The target is DNA primase from Rhodobacterales.

Target sequence: MSRLSVALFSASLAFLSGAGSPALAESDAERAARCTGQANIVTRAVELRADGADQGTATARLEASDSGIDPKYAPSISVLVGWIYTLPVDQLTPETSIAFQTQCLGYKP

Starting antibody Fv, numbered sequentially along each chain: VH: QVQLQESGPGLVKPSQTLSLTCSFSGFSSSRYFGFYGWIRQPSGKGLEWLAHIFGERITTYNPSLKSRLTISKDTSKNQVSLKITSVTAADTAVYFCAHIDFDQLAFDYWGQGTLVTVSS VL: DIQMTQSTSSLSASVGDRVTITCRASQSIDSNLNWYQQKPGKAVKLLIYYASNLQSGVPSRFSGSGSGTDYTLTISSLQQEDFATYFCQQSSITPFTFGQGTKLEIK

Backbone model:
């Protein structure tokens, strides 16, 4: 285990419990906002991969300051893009983002 | 602590359907954000990933077996299940369930495995 | 599909030795490479994820390195409990695939 690696990924998703995160007290409203912001990253990653971008290009584009991604969720980008790039092509649809958001809303750390 | 436990029939006849269940506990349970999957290992051979599921709806299957596989998850029971239809001797293996950490994309917790033998 | 090759199927070593196990992917996997330890009768254990990150609870004598297609697991000073079979696995794209394993035996 690298504490740096765990902390980077935990901070990226913000809803996972881990060292250095007091986010275990996340309100319902805060969870909804986070899940919406992270689902937007999923939607964007699905679109970029469907359009032919490779994983590195997709990550860089979403991390760019002009991407429209709320900087609060920028640490989540590489993890969510990585997940999207493992999927079979037939799951590169809007339903993937909806399913992510549904699972995110149901996860209460 | 985190535990996964496979349950299966032990012996299945050719052409029948193999059904496996994995019970998991010790996470923040059904609230742990990640995937659950199945891997098998024929005797003295390598590991073969079969399928995984995220939530209850996002399923991914090994294309070589996809027509015969069904993975499902019952979140209320903390169980993930696998069915393999039309089994042959080639499906004889130890079957593992495992958790896949969302952040690591790695199988971070495995069950001890359950042997399934396909024999007439 | 991405094929994972561990060129050495069996390796003999003594306690205290430095051991390296190699793994090659049939195409670049961008460090999406994990290492596992398997012992008879025990649950498989994740050692290394994303090529070089040590999993929690794994002794620091284990390390991983590599990039692109070529990856290495190193055990810096072999202990009695390290005799096991070691698998690499790629998580770049499904189907996730494993190397055939390297069995580490007592010399």
């Amino acid at each position: 285990m690298s504490r740096l690696s765990v902390a980077l990924f935990s901070a990226s998703l913000a809803f996972l419990s881990g060292a250095g995160s007091p986010a275990l007290a996340e309100s319902d409203a805060e969870r909804a906002a986070r899940c919406t912001g992270q689902a937007n990253i999923v939607t964007r990653a699905v679109e970029l991969r469907a359009d032919g971008a490779d994983q590195g290009t997709a990550t860089a584009r979403l991390e760019a300051s002009d991407s429209g991604i709320d900087p609060k969720y920028a640490p989540s980008i590489s993890v969510l893009v990585g997940w999207i790039y493992t999927l079979p092509v037939d799951q590169l649809t809007p339903e993937t983002s909806i399913a992510f958001q549904t699972q995110c809303l149901g996860y209460k750390p | 602590q985190v535990q996964l436990q496979e349950s299966g029939p032990g012996l299945v006849k050719p052409s029948q359907t193999l059904s496996l269940t994995c019970s998991f506990s010790g996470f923040s349970s059904s609230r742990y954000f990640g995937f659950y999957g199945w891997i098998r290992q024929p005797s003295g051979k390598g590991l073969e990933w079969l399928a995984h599921i995220f939530g209850e709806r996002i399923t991914t299957y090994n294309p070589s077996l996809k027509s015969r596989l069904t993975i499902s998850k019952d979140t209320s029971k903390n169980q993930v299940s696998l069915k393999i239809t039309s089994v042959t001797a080639a499906d004889t293996a130890v079957y593992f369930c495992a958790h896949i950490d969302f952040d690591q994309l790695a199988f971070d917790y495995w069950g001890q495995g359950t042997l399934v033998t396909v024999s007439s | 599909d991405i094929q994972m090759t561990q060129s050495t199927s069996s390796l003999s070593a003594s306690v205290g030795d430095r051991v390296t196990i190699t793994c090659r992917a049939s195409q670049s996997i961008d460090s999406n490479l994990n290492w596992y330890q398997q012992k008879p009768g025990k649950a498989v254990k994740l050692l290394i994820y994303y090529a070089s990150n040590l999993q929690s609870g794994v002794p620091s004598r284990f390390s991983g390195s590599g990039s692109g297609t070529d990856y290495t697991l190193t055990i810096s000073s072999l202990q009695q409990e390290d005799f096991a079979t070691y698998f690499c696995q790629q998580s770049s794209i499904t189907p996730f695939t494993f190397g055939q394993g390297t069995k580490l035996e007592i010399k």

All structures here were computed rather than measured, so read every effect on binding as a prediction.

The first variant carried heavy R57T, in CDR-H2, and the bottom line was improved predicted binding. The arginine had made no steady contact, whereas the threonine grazed target Q91 and A99, and nearby heavy F54 now packed against target A99. The shorter, uncharged side chain may have let the loop settle closer. This became the running best.

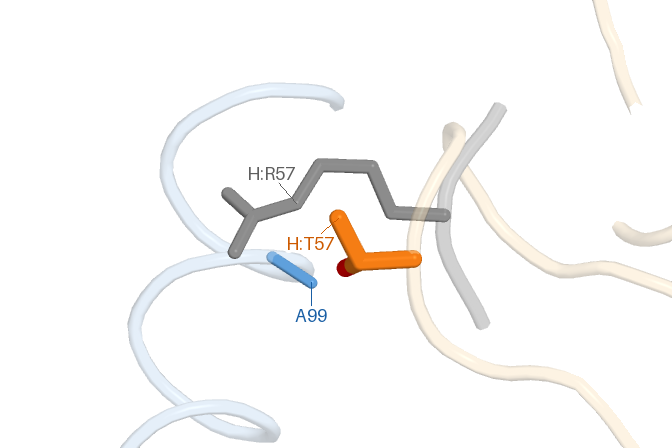
Heavy R57T beside target A99, with the old side chain gray, the new one orange and the target residue blue. In every panel, a dashed line is a polar contact in that particular model; the text goes by what most predictions agree on, which may be fewer bonds.

With heavy G55E in CDR-H2 and light N32Q in CDR-L1, predicted binding was far worse than that of the running best. The glycine had lain lightly against target Q103, and the asparagine had hydrogen-bonded to target R3. The variant could not be placed reliably. Glutamate may have strained the loop, or glutamine overshot its partner, but the two effects could not be separated.

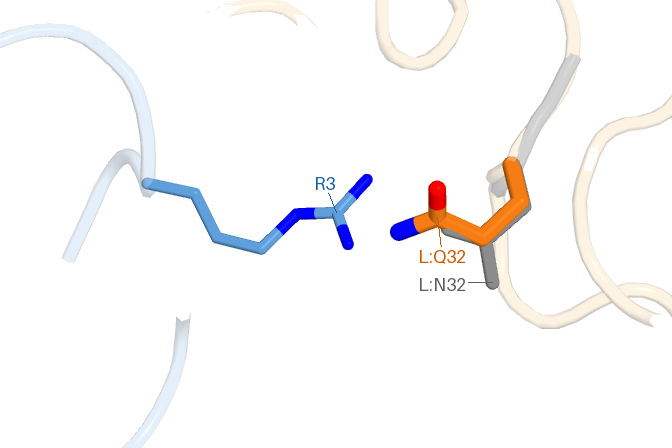
Light N32Q with target R3, the variant laid onto the earlier pose.

As a variant of the running best, light I93V in CDR-L3 was predicted to be about equally effective. The isoleucine had only brushed target Y85 and T86. Valine, one carbon smaller, made no steady contact, and heavy F54 lost its packing on target A99. These contacts apparently mattered little, and the edit was not kept.

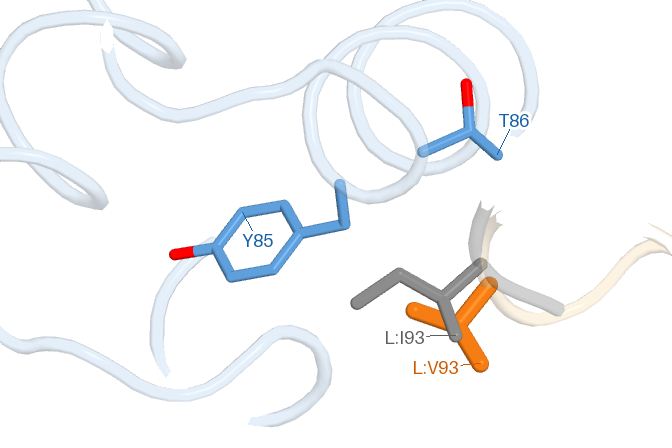
Light I93V with target Y85 and T86.

The bottom line on heavy I58Y in CDR-H2 with light Y49S in the framework was far poorer predicted binding. Heavy I58 had packed against target Q91, E95, T96 and A99, while light Y49 had no lasting contact. No dependable pose emerged. An aromatic ring may have been too bulky at heavy 58, though removing the framework tyrosine could also have unsettled the neighboring loops.

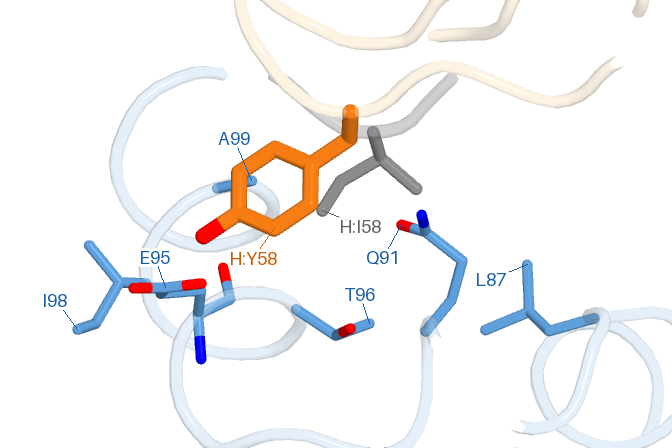
Heavy I58Y laid onto the earlier pose, with target L87, Q91, E95, T96, I98 and A99.

After heavy I58S and the CDR-H3 edit heavy D103I, computed binding was much worse than that of the running best. Serine offered little to replace the isoleucine's packing around target A99, and the aspartate, which had skimmed target R3 and V79, gave way to a nonpolar branch. Either could have hurt, and the modeled complex was too uncertain to say which.

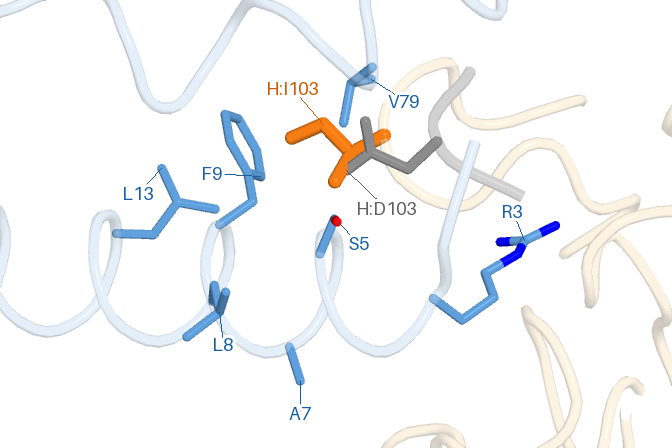
Heavy D103I with target R3, S5, A7, L8, F9, L13 and V79.

Heavy F102V, in CDR-H3, made a far weaker predicted binder. The phenylalanine had rested on target V79, L80, W83 and F100, and valine scarcely reached the first three. The pose shifted: heavy L105 met target G82, but heavy S30 left target Y107, and light N32 and Y50 both lost target R3. This hydrophobic patch seemed to need more bulk than valine supplied.

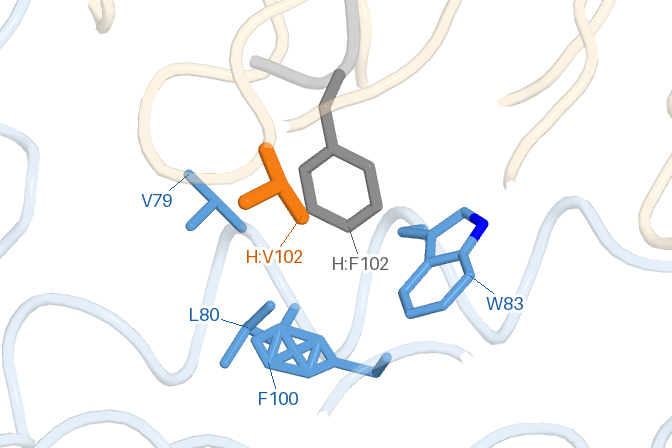
Heavy F102V with target V79, L80, W83 and F100.

For heavy F33Q in CDR-H1 together with heavy I58Q, the prediction came down to far poorer binding. The phenylalanine had lain against target F100, Q103, C104 and Y107, and the isoleucine against the surface around target A99. The variant had no convincing pose. Putting polar amides at two packing positions probably cost hydrophobic burial, although neither edit was tested alone.

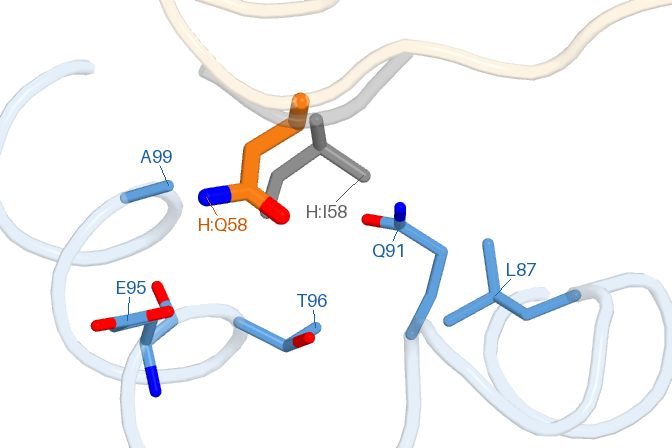
Heavy I58Q laid onto the earlier pose, with target L87, Q91, E95, T96 and A99.

Predicted binding after heavy F35N in CDR-H1 and heavy Q104L in CDR-H3 was better than that of the running best. Asparagine gave up the phenylalanine's packing on target W83, and leucine merely grazed target R3, as glutamine had. Elsewhere, light T94 gained packing on target T86, and heavy F33 lost target C104. These contacts did not readily explain the gain or assign it to either edit. Both were carried forward.

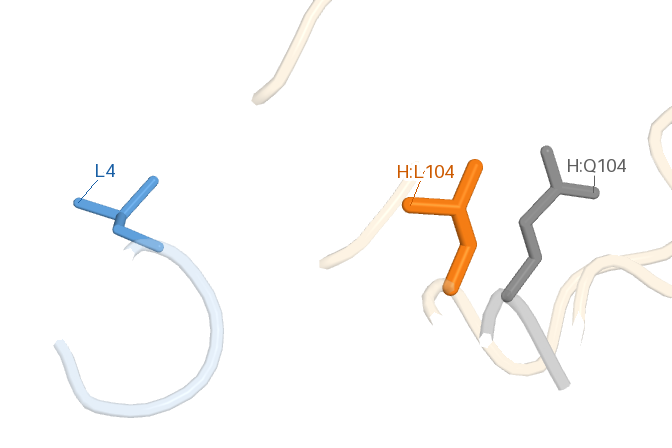
Heavy Q104L with target L4.

As a variant of that new running best, heavy I58L was a stronger predicted binder. In this background isoleucine had packed only on target A99, whereas leucine also reached target W83 and Q103. Backbone hydrogen bonds appeared from heavy F54 to target Q103 and from heavy T59 to target Q91, and light Y50 met target M1. Moving the branch one carbon outward likely seated CDR-H2 better while keeping the position hydrophobic. The edit was kept.

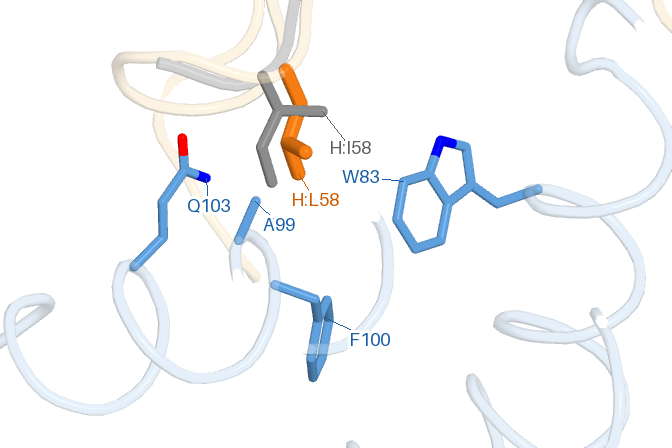
Heavy I58L with target W83, A99, F100 and Q103.

The bottom line on heavy R31H, in CDR-H1, was essentially unchanged predicted binding. Arginine had made glancing contact with target Y107, and histidine packed against target F15 instead. The new contact brought no evident advantage, so the arginine stayed.

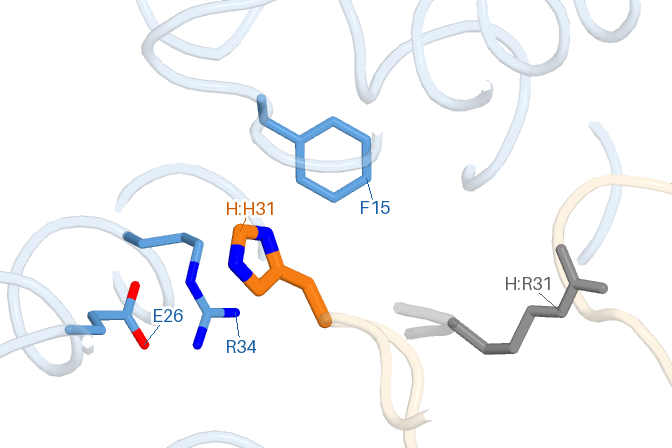
Heavy R31H with target F15, E26 and R34, the old binder laid onto the new pose.

With light D30N in CDR-L1 and light F96R in CDR-L3, modeled binding fell far below that of the running best. The aspartate had no steady partner, while the phenylalanine had packed against target T86. No reliable pose remained. A charge replacing that ring seemed the likelier cause, but the pairing left this unproven.

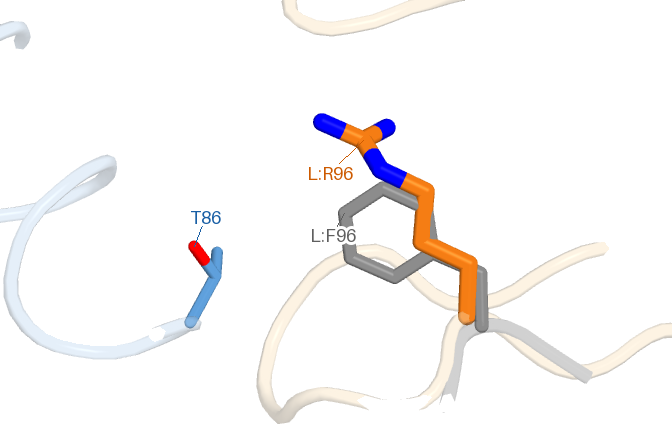
Light F96R laid onto the earlier pose, with target T86.

Heavy Y32T, in CDR-H1, was predicted to be a much weaker binder. Tyrosine had hydrogen-bonded to target S76 and leaned on target V79, whereas threonine only brushed target Q103. The pose moved, and heavy F54, E56 and T57 all lost their backbone hydrogen bonds to target Q103. The tyrosine's reach thus appeared to help hold the orientation on which CDR-H2 depended.

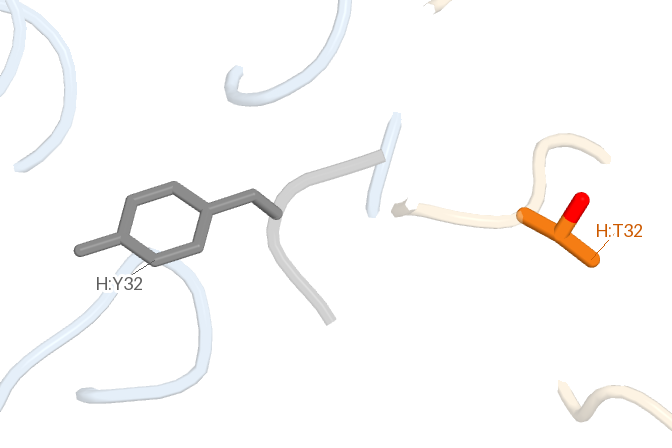
Heavy Y32T, with the old binder laid onto the new pose.

For heavy E56G in CDR-H2 with heavy D103G in CDR-H3, the upshot was far poorer predicted binding. The glutamate had made a backbone hydrogen bond to target Q103, and the aspartate had lightly touched target L4, S5 and V79. The variant could not be positioned with confidence. Glycine can still make backbone bonds, so added loop flexibility or the loss of two negative charges may have been responsible.

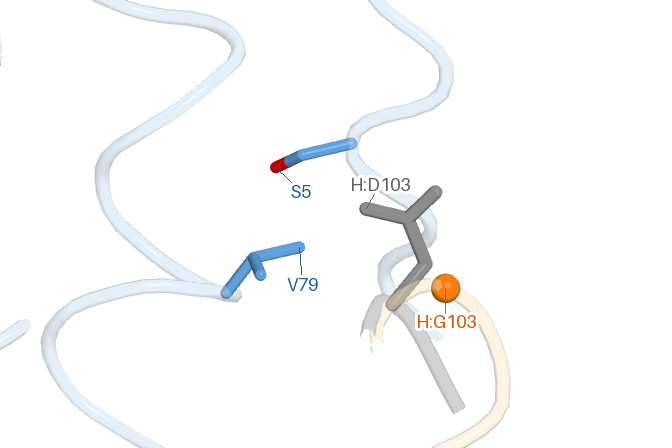
Heavy D103G laid onto the earlier pose, with target S5 and V79.

Binding after heavy T59K in CDR-H2 and light D30Y in CDR-L1 was predicted to be worse than that of the running best. Lysine kept the backbone hydrogen bond to target Q91, and light 30 still had no steady contact. The pose nevertheless shifted. Heavy F54 gained packing on target A99, F100 and Q103, but it and heavy E56 lost their backbone bonds to target Q103, and heavy Y32 came off target V79. Contacts at the edited positions did not explain the movement.

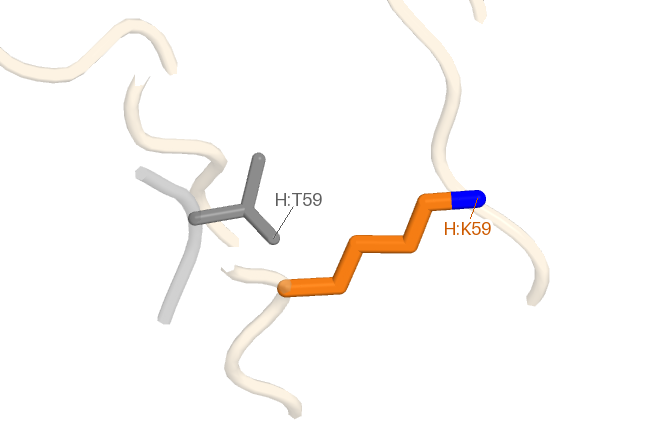
Close-up of heavy T59K.

As a variant of the running best, heavy T60L in CDR-H2 was a far weaker predicted binder. Threonine had sat against P88 in a target loop, and with leucine there was no trustworthy pose. The site may have had too little room for a larger side chain, or may have favored the hydroxyl.

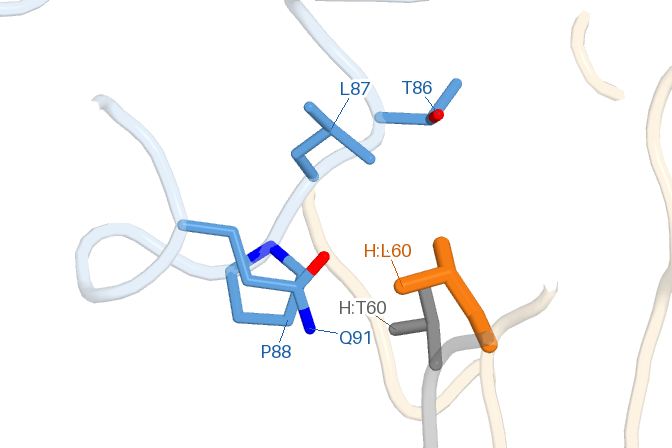
Heavy T60L with target T86, L87, P88 and Q91.

The bottom line on heavy T59Q with heavy T60Y was much poorer predicted binding. Tyrosine extended the threonine's packing from target P88 to target L87 and Q91, but heavy 59 lost its backbone hydrogen bond and only grazed target Q91. The ring may have wedged that backbone away, consistent with the leucine result, though the glutamine could also have contributed.

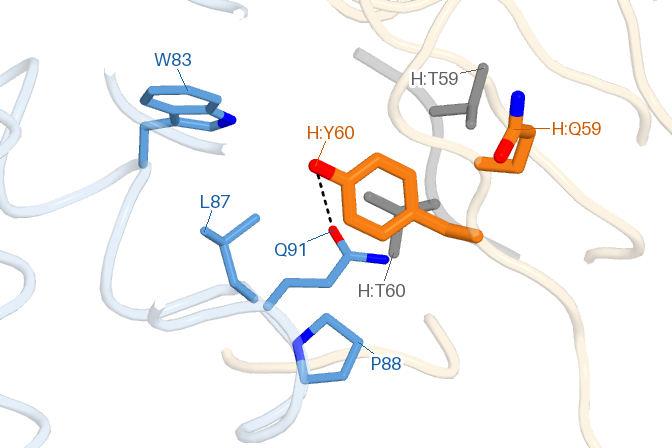
Heavy T60Y and T59Q with target W83, L87, P88 and Q91.

The best design overall carried heavy F35N, R57T, I58L and Q104L, with the light chain unchanged. Its predicted binding was far better than the start's, and its interface was modeled with confidence.

Final sequence: VH: QVQLQESGPGLVKPSQTLSLTCSFSGFSSSRYFGNYGWIRQPSGKGLEWLAHIFGETLTTYNPSLKSRLTISKDTSKNQVSLKITSVTAADTAVYFCAHIDFDLLAFDYWGQGTLVTVSS VL: DIQMTQSTSSLSASVGDRVTITCRASQSIDSNLNWYQQKPGKAVKLLIYYASNLQSGVPSRFSGSGSGTDYTLTISSLQQEDFATYFCQQSSITPFTFGQGTKLEIK

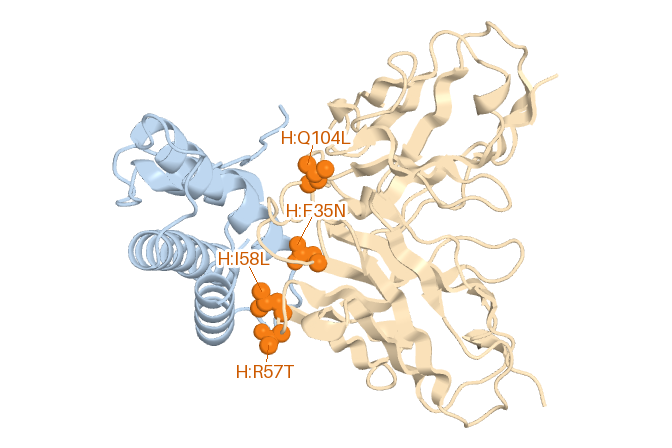
The whole final complex, with the target pale blue, the binder pale orange and the side chains that differ from the start as orange spheres.

Taken together, the predictions favored large aromatics against the target's helices: heavy F102 on target V79, L80 and W83, heavy Y32 on target S76 and V79, and, less directly tested, heavy F33 on target F100, Q103, C104 and Y107. In CDR-H2 they favored threonine over arginine at heavy 57, leucine at heavy 58 and a compact threonine at heavy 60 beside target P88, with the loop's backbone bonded to target Q103 and Q91. Light I93, T94 and F96 gathered around target T86, supplying packing and, through the threonine, hydrogen bonds. Heavy N35 and L104 were supported only as a pair, while heavy 31 tolerated histidine and light 93 valine.

The clearest things to avoid, by these predictions, were shrinking heavy 32 or 102 and enlarging heavy 60. Polar or aromatic residues at heavy 58, a charge at light 96, and replacement of heavy G55, E56, T59 or D103 also accompanied poorer predicted binding, but were tried only alongside other edits.